# Side-chain replacements in a helical minibinder against a DUF2604 protein

A single phenylalanine, set on a strand among mostly polar and small residues, was the only aromatic side chain in the modelled binding site of the DUF2604 domain-containing protein from Nitrososphaeria. A 94-residue minibinder faced this site with two helices. All structures and binding changes came from computational prediction, and none was measured in the laboratory.

Target sequence: MSSQSSNQDTRGNTPRFQVIFVIQGREFPVTVNANQAIRGAVQQALHDSGNQGSADGWQLRTEDGHLLDLQQSFESQGITSTVKLFLSKGAGRGG

Starting binder: QEEEGEQEGEEEEEEEEEELERLVEILERRAIKLQRENYKLNQFLKKIFEKAGPGAKKALKKIEKKIQKKIKENDKIMDRIEELLEELEKIMNQ

The predicted pose of the binder on its target:
């Protein structure tokens, strides 16, 4: 298990930053890489808030209300530094 | 007669689906507003306690109690909205 440290130091060297997920009015910070998919960070925030695991049925919005696509990376949606993002439950049909 | 029945049924089904989608949107917007209110209330509490001197702490505790009660009321409403959204999802997907 120690072999991963010798050849992977350069591959994991992307800048990390904090996204503050707001769930039911409370903050849940998650450290992320700009190139990771948003869904994984949302699942972590939901777990931290005590909500059960899946991001399915949840909607993520910027402070000004712009809906984000959880399947995309943070950077592909213009998120590369510390930001507050708001999670709320939806109905699945969208709307 | 059968043609009229099919046309009327399709129009009613489309109107019903549109009404359900409007209800979902209303509930989602309502939950978002409640979340934003609770966020602002939590930030207000954090700020006033950070800035308060020792002589104001007792009065701030009374204010905190009222604000926490409002936050809990909003949480209950958000929980009910989430339950309704789950029920509406089932109806719309059947």
């Amino acid at each position: 298990m120690s072999s991963q440290s010798s050849n992977q130091d350069t591959r994991g060297n992307t800048p990390r930053f904090q996204v503050i997920f707001v769930i039911q009015g409370r903050e849940f910070p998650v450290t992320v890489n700009a190139n990771q998919a948003i869904r994984g960070a949302v699942q972590q925030a939901l777990h931290d808030s005590g909500n059960q695991g899946s991001a399915d049925g949840w909607q993520l919005r910027t402070e000004d209300g712009h809906l984000l696509d959880l399947q995309q990376s943070f950077e592909s949606q213009g998120i590369t530094s510390t930001v507050k993002l708001f999670l709320s439950k939806g109905a699945g049909r969208g709307g | 007669q059968e043609e009229e029945g099919e046309q009327e049924g399709e129009e009613e089904e489309e109107e019903e689906e549109e009404e359900l989608e409007r209800l979902v949107e209303i509930l989602e917007r309502r939950a978002i507003k409640l979340q934003r209110e609770n966020y602002k209330l939590n930030q207000f509490l954090k700020k006033i306690f950070e800035k308060a001197g020792p002589g104001a702490k007792k009065a701030l505790k009374k204010i905190e109690k009222k604000i926490q009660k409002k936050i809990k009321e909003n949480d209950k409403i958000m929980d009910r909205i989430e339950e309704l959204l789950e029920e509406l999802e089932k109806i719309m997907n059947q």

Binder helix 1 lay across the target strands, with Gln35, Arg36 and Tyr39 around target Phe86. Helix 2 met target Gln24, Lys89 and the glycine-rich tail beyond Lys89. Each round started from the best design so far, called the parent sequence.

## Round 1. Glu25Tyr/Gln35Trp/Asn38Ser/Tyr39Leu

With Glu25Tyr/Gln35Trp/Asn38Ser/Tyr39Leu in place, the binder was predicted to bind far more loosely, and the parent sequence was kept. The variant could not be placed reliably on the target. Binder Glu25 and Asn38 had made little or no contact, whereas Gln35 had hydrogen-bonded to the target backbone at Ile23, Gln24 and Leu87, and Tyr39 had covered target Val22 and Phe86. A bulky tryptophan in a polar backbone site and the loss of an aromatic ring were both plausible causes, but neither was isolated.

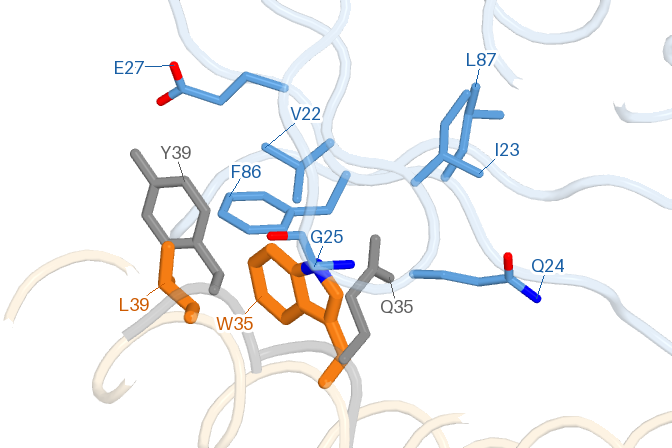
Gln35Trp and Tyr39Leu laid onto the parent pose, with old side chains in gray, new ones in orange and target residues, including Val22, Gln24 and Phe86, in blue. In every panel, a dashed line is a polar contact in that particular model; the discussion ignores those that don't recur across predictions.

## Round 2. Met92Gln

The Met92Gln variant was a weaker predicted binder than the parent sequence and was dropped. Binder Met92 had rested against target Arg93, while glutamine found no lasting partner. The salt bridge from binder Glu21 to Arg93 also disappeared. A polar amide may have supported the aliphatic part of the arginine less well than methionine did.

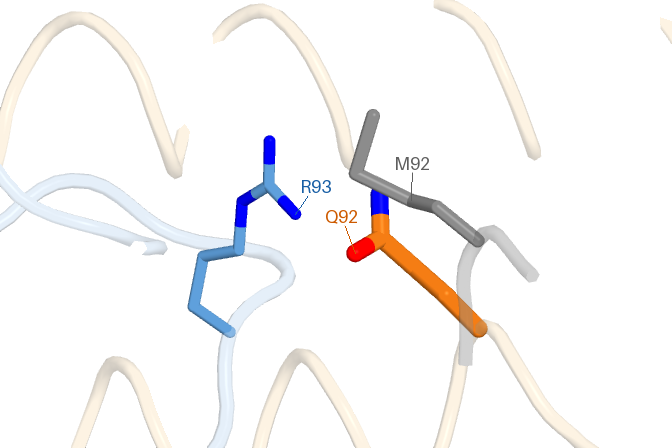
Met92Gln beside target Arg93.

## Round 3. Asp75Asn

Introduced into the starting binder, Asp75Asn was a setback for predicted binding and was not retained. Binder Asp75 had only grazed target Gln24 and Arg26, and asparagine grazed Gln24 alone. Binder Glu82 lost its hydrogen bond to Gln24. Removing the charge may have weakened a long-range attraction to Arg26, although such marginal contacts explained little.

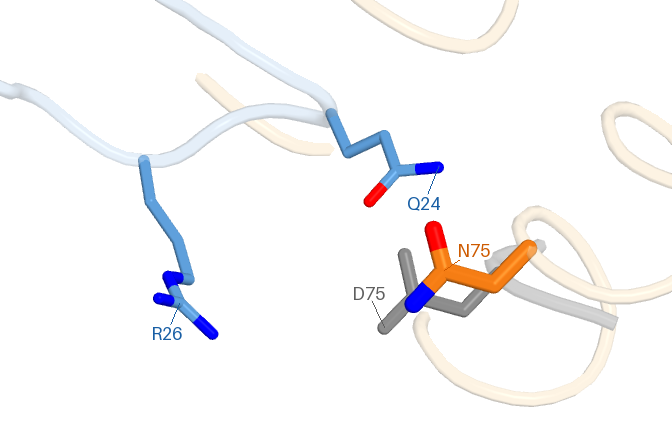
Asp75Asn with target Gln24 and Arg26.

## Round 4. Tyr39Phe

Once Tyr39Phe was made, the binder was expected to hold the target more loosely, so the parent sequence stood. Phenylalanine preserved the packing against target Val22, Gly25, Glu27, Lys84 and Phe86, but lacked the hydroxyl that had hydrogen-bonded to Glu27 and Lys84. Those bonds probably contributed in this background, even though the ring could occupy the site without them.

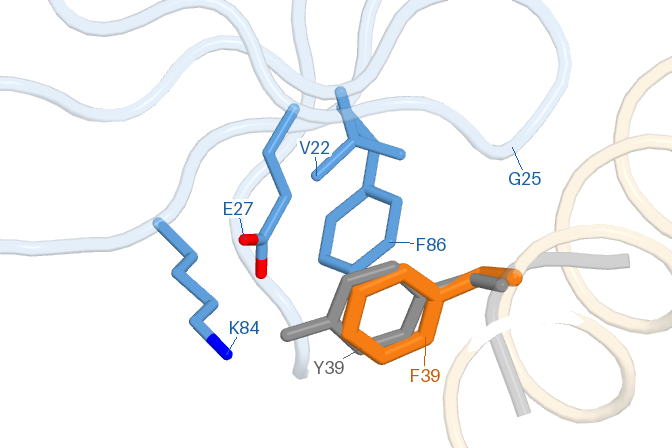
Tyr39Phe among target Val22, Gly25, Glu27, Lys84 and Phe86.

## Round 5. Met78Asp

The Met78Asp variant was computed to be a stronger binder and became the parent sequence. Binder Met78 had leaned on target Gln24, whereas aspartate lay against target Lys89 and formed a salt bridge with it. Binder Asp79 and Glu82 also paired with Lys89 as Glu86 let go, suggesting that an acidic cluster suited this lysine. The hydrogen bond from binder Glu82 to target Gln24 was lost here, as in rounds 2 to 4, so its loss alone was unlikely to explain those setbacks.

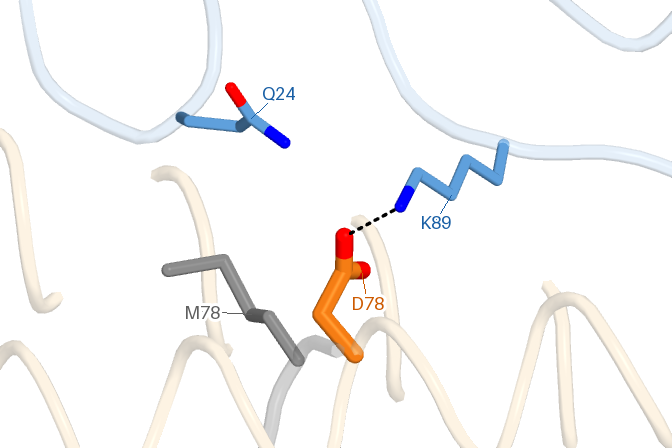
Met78Asp with target Gln24 and Lys89.

## Round 6. Val24Ala

In the new parent sequence, Val24Ala was a large setback for modelled binding and was discarded. Binder Val24 had packed against target Ala91, but alanine only skimmed Ala91 and Arg93. New salt bridges from binder Glu21 and Glu28 to Arg93 did not compensate. The branched nonpolar side chain appeared to provide a seat for the target's tail that a methyl group could not.

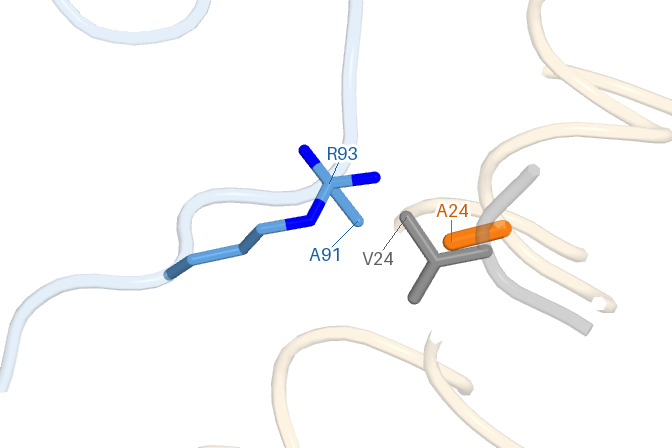
Val24Ala near target Ala91 and Arg93.

## Round 7. Glu28Phe/Arg36Gln/Glu82Asn/Glu89Arg

Carrying Glu28Phe/Arg36Gln/Glu82Asn/Glu89Arg, the binder was predicted to bind much more loosely, and the set was rejected. No dependable binding geometry emerged. In the parent sequence, binder Glu28 had hydrogen-bonded to target Gln59 and the Ala91 backbone, and binder Arg36 to the backbone of target Thr62 and Glu63. Binder Glu82 and Glu89 had engaged target Lys89 and Arg93, respectively. Removing so much negative charge beside this basic segment may have been costly, but the individual effects could not be separated.

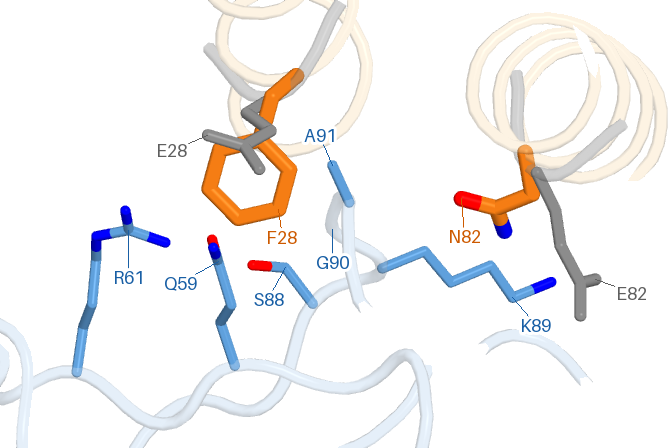
Glu28Phe and Glu82Asn laid onto the parent pose, near target Gln59, Arg61, Lys89 and Ala91.

## Round 8. Glu82Phe

The Glu82Phe variant was a far weaker predicted binder than the parent sequence, which was kept. Phenylalanine still touched target Lys89 but could not form a salt bridge, and binder Asp78 stopped packing against that lysine. Beyond removing a charge, the large ring may have crowded the residues around Lys89.

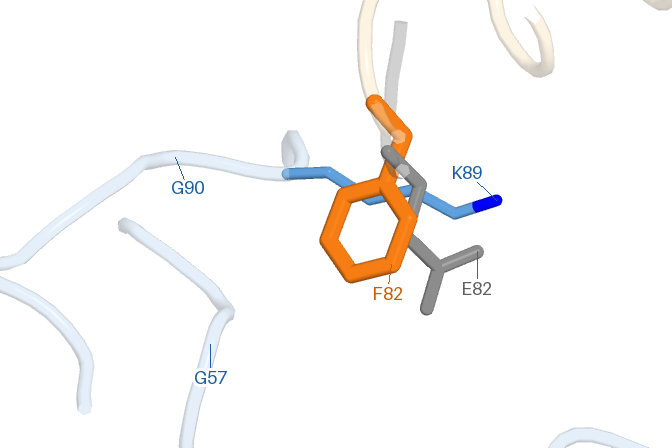
Glu82Phe with target Gly57, Lys89 and Gly90.

## Round 9. Gln35Asn

Introduced alone, Gln35Asn improved predicted binding and was carried forward. In the parent sequence, binder Gln35 had hydrogen-bonded to the backbone of target Val22 and Leu87. Asparagine kept those bonds and added others to the backbone of Gln24 and Gly25. Being one methylene shorter, it apparently placed its amide more favorably between the target's turn and the neighboring strand.

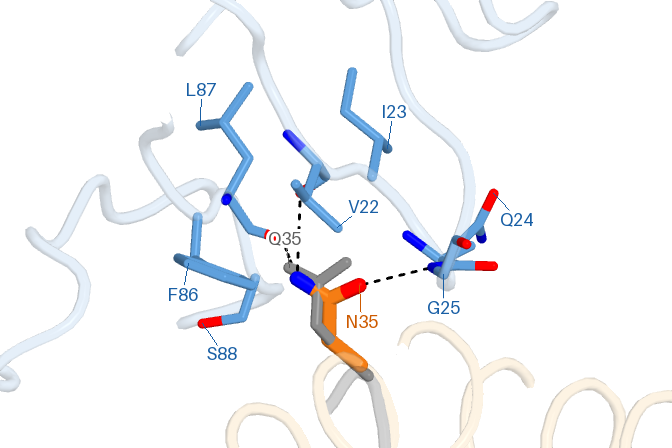
Gln35Asn beside target Val22 to Gly25 and Phe86 to Ser88.

## Round 10. Ile32Phe/Arg36Tyr/Tyr39Phe/Glu82Ala

Once Ile32Phe/Arg36Tyr/Tyr39Phe/Glu82Ala was introduced, the binder was modelled to bind more tightly, and this variant became the parent sequence. Binder Ile32 had touched only target Arg61, while Phe32 also reached Gly65 and Phe86. Binder Tyr36 kept the arginine's packing against target Glu63 and Phe86, exchanging its backbone hydrogen bonds for a bond to the Glu63 side chain. Binder Phe39 retained the packing of tyrosine without its hydrogen bonds.

Binder Ala82 scarcely reached target Lys89, and the salt bridges from binder Asp78 and Asp79 vanished too. Aromatic packing around target Phe86 may have outweighed these losses, although no single replacement could be credited. Tyr39Phe, unfavorable alone in round 4, may simply have been carried by the others.

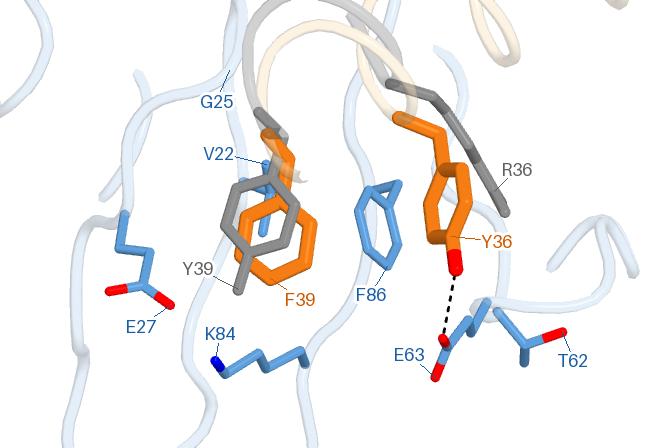
Tyr39Phe and Arg36Tyr with target Val22, Glu27, Glu63, Lys84 and Phe86.

## Round 11. Arg29Asn/Ala31Tyr/Leu85Ile/Glu89Pro

The Arg29Asn/Ala31Tyr/Leu85Ile/Glu89Pro variant was computed to be a much weaker binder and was set aside. Binder Asn29 removed a positive charge near target Arg61, and binder Tyr31 gained packing against target Lys89. However, binder Ile85 kept target Ala91 but lost Gly90, and Pro89 gave up the glutamate's contact with Ala91. Proline may also have distorted helix 2 where it supported the target's tail, though this was not tested alone.

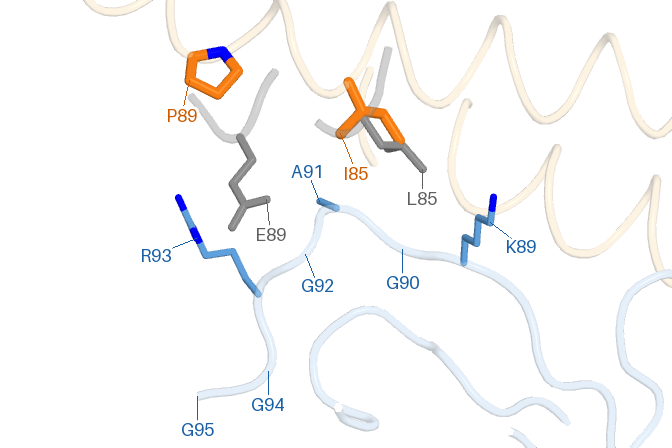
Leu85Ile and Glu89Pro along target Lys89 to Gly95.

## Round 12. Asp75Asn

Introduced into the current parent sequence, Asp75Asn was neutral for predicted binding and was not adopted. Binder Asp75 now had no persistent contact, and asparagine settled against target Gln24 without evident benefit. Unlike in round 3, the aspartate no longer brushed target Arg26, so its charge may have mattered less.

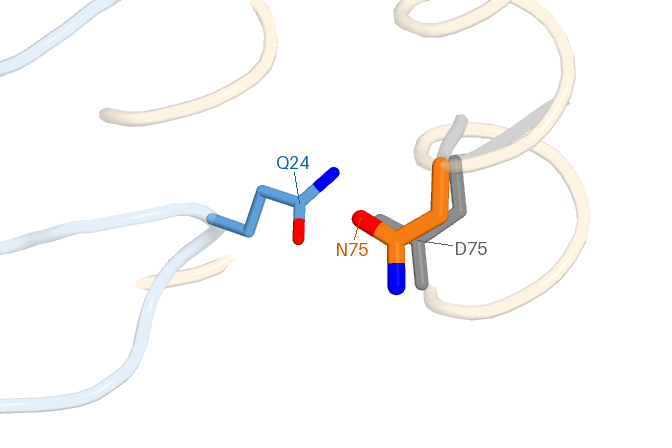
Asp75Asn beside target Gln24.

## Round 13. Glu4Ala/Arg29Thr/Asn42Tyr/Lys62Arg

With Glu4Ala/Arg29Thr/Asn42Tyr/Lys62Arg, the binder was expected to bind about as before, leaving the parent sequence in place. Binder positions 4 and 62 made no lasting contact, and Thr29 removed the like charge near target Arg61. Binder Tyr42 traded a hydrogen bond to the target Gly25 backbone for packing against Gly25 and Arg26, while binder Lys46 gained a salt bridge to target Glu27. These effects were presumably small or cancelled out.

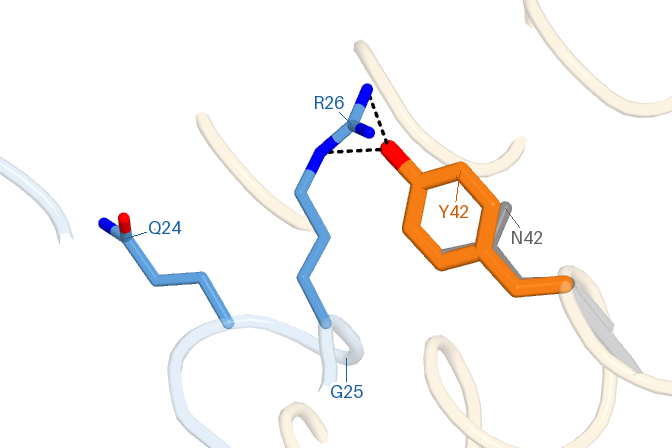
Asn42Tyr with target Gln24, Gly25 and Arg26.

## Round 14. Asn35His

The Asn35His variant was a weaker predicted binder than the parent sequence and was dropped. Histidine kept the backbone hydrogen bonds to target Gln24 and Leu87 but lost those to Val22 and Gly25. Binder Phe39 also lost contact with Gly25. Together with rounds 1 and 9, this suggested that the site suited a compact amide better than a longer side chain or a ring.

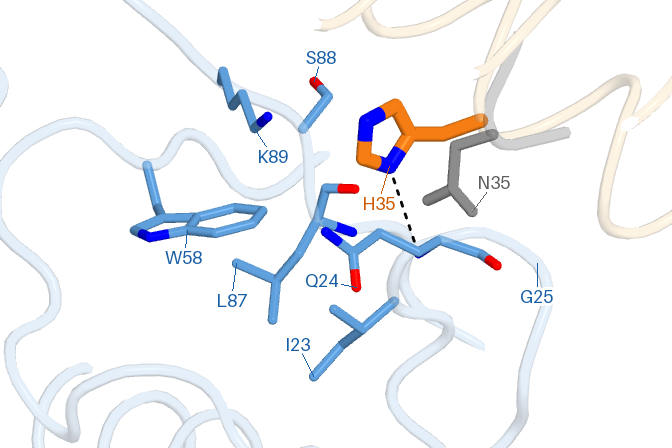
Asn35His among target Ile23, Gln24, Gly25, Leu87 and Ser88.

## Round 15. Met92Leu

In this binder, Met92Leu was a neutral change for computed binding and was not retained. Neither side chain contacted the target consistently. Binder Met92 no longer rested on target Arg93 as it had before round 2, so there was probably little to lose.

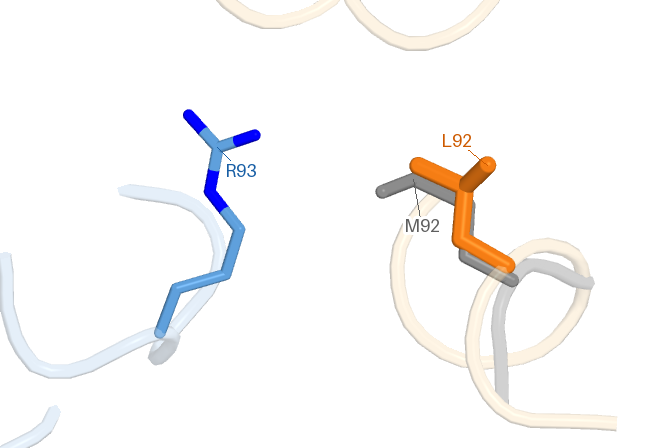
Met92Leu with target Arg93.

## Round 16. Phe32Tyr

After Phe32Tyr, the binder was predicted to bind much as before, and the parent sequence was kept. Tyrosine preserved the packing against target Arg61, Gly65 and Phe86 and added hydrogen bonds to the backbone of Glu63 and Gly65. The new bonds may only have repaid the cost of removing water from the hydroxyl.

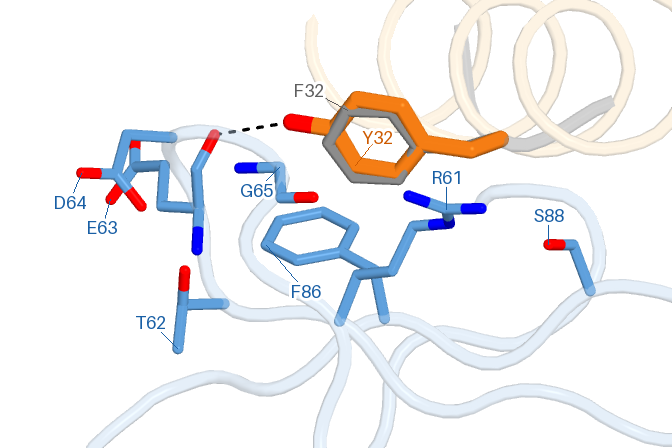
Phe32Tyr with target Arg61, Glu63, Gly65 and Phe86.

## The final design and the target's preferences

The best design came from round 10 and was predicted to bind far better than the start, with a confidently modelled interface. It carried Ile32Phe/Gln35Asn/Arg36Tyr/Tyr39Phe/Met78Asp/Glu82Ala.

Final binder: QEEEGEQEGEEEEEEEEEELERLVEILERRAFKLNYENFKLNQFLKKIFEKAGPGAKKALKKIEKKIQKKIKENDKIDDRIAELLEELEKIMNQ

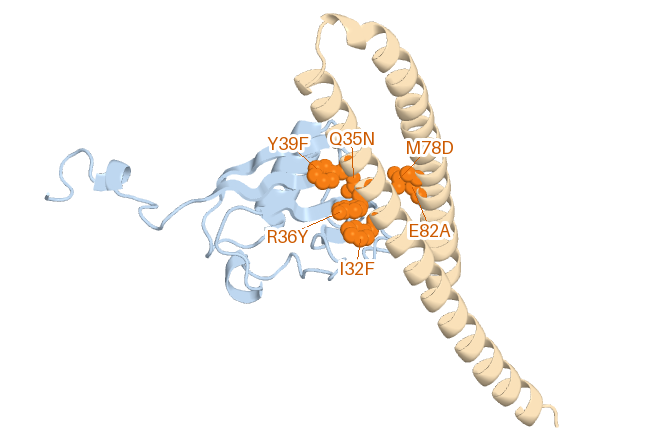
The final complex, with the target in pale blue, the binder in pale orange and side chains that differ from the start as orange spheres.

The predictions favored an interface carried by binder helix 1. Position 35 was best served by asparagine, bonded to the target backbone at Val22, Gln24, Gly25 and Leu87. Aromatic residues at 32, 36 and 39 surrounded target Phe86 in the best design, although they were favored only as part of a combined replacement. Phenylalanine and tyrosine served equally at 32, while tyrosine was better at 39 in the only direct comparison.

Along the target's tail, the favored design had nonpolar binder Val24 and Leu85 against target Ala91, and binder Glu28 bonded to target Gln59 and the Ala91 backbone. Acidic residues around target Lys89 appeared to help at one stage, but the best design did without those salt bridges. The predictions argued against a ring at binder position 35, phenylalanine at 82 and alanine at 24. Less directly, from combined replacements, they also cautioned against removing several acids beside the basic tail or placing proline at 89.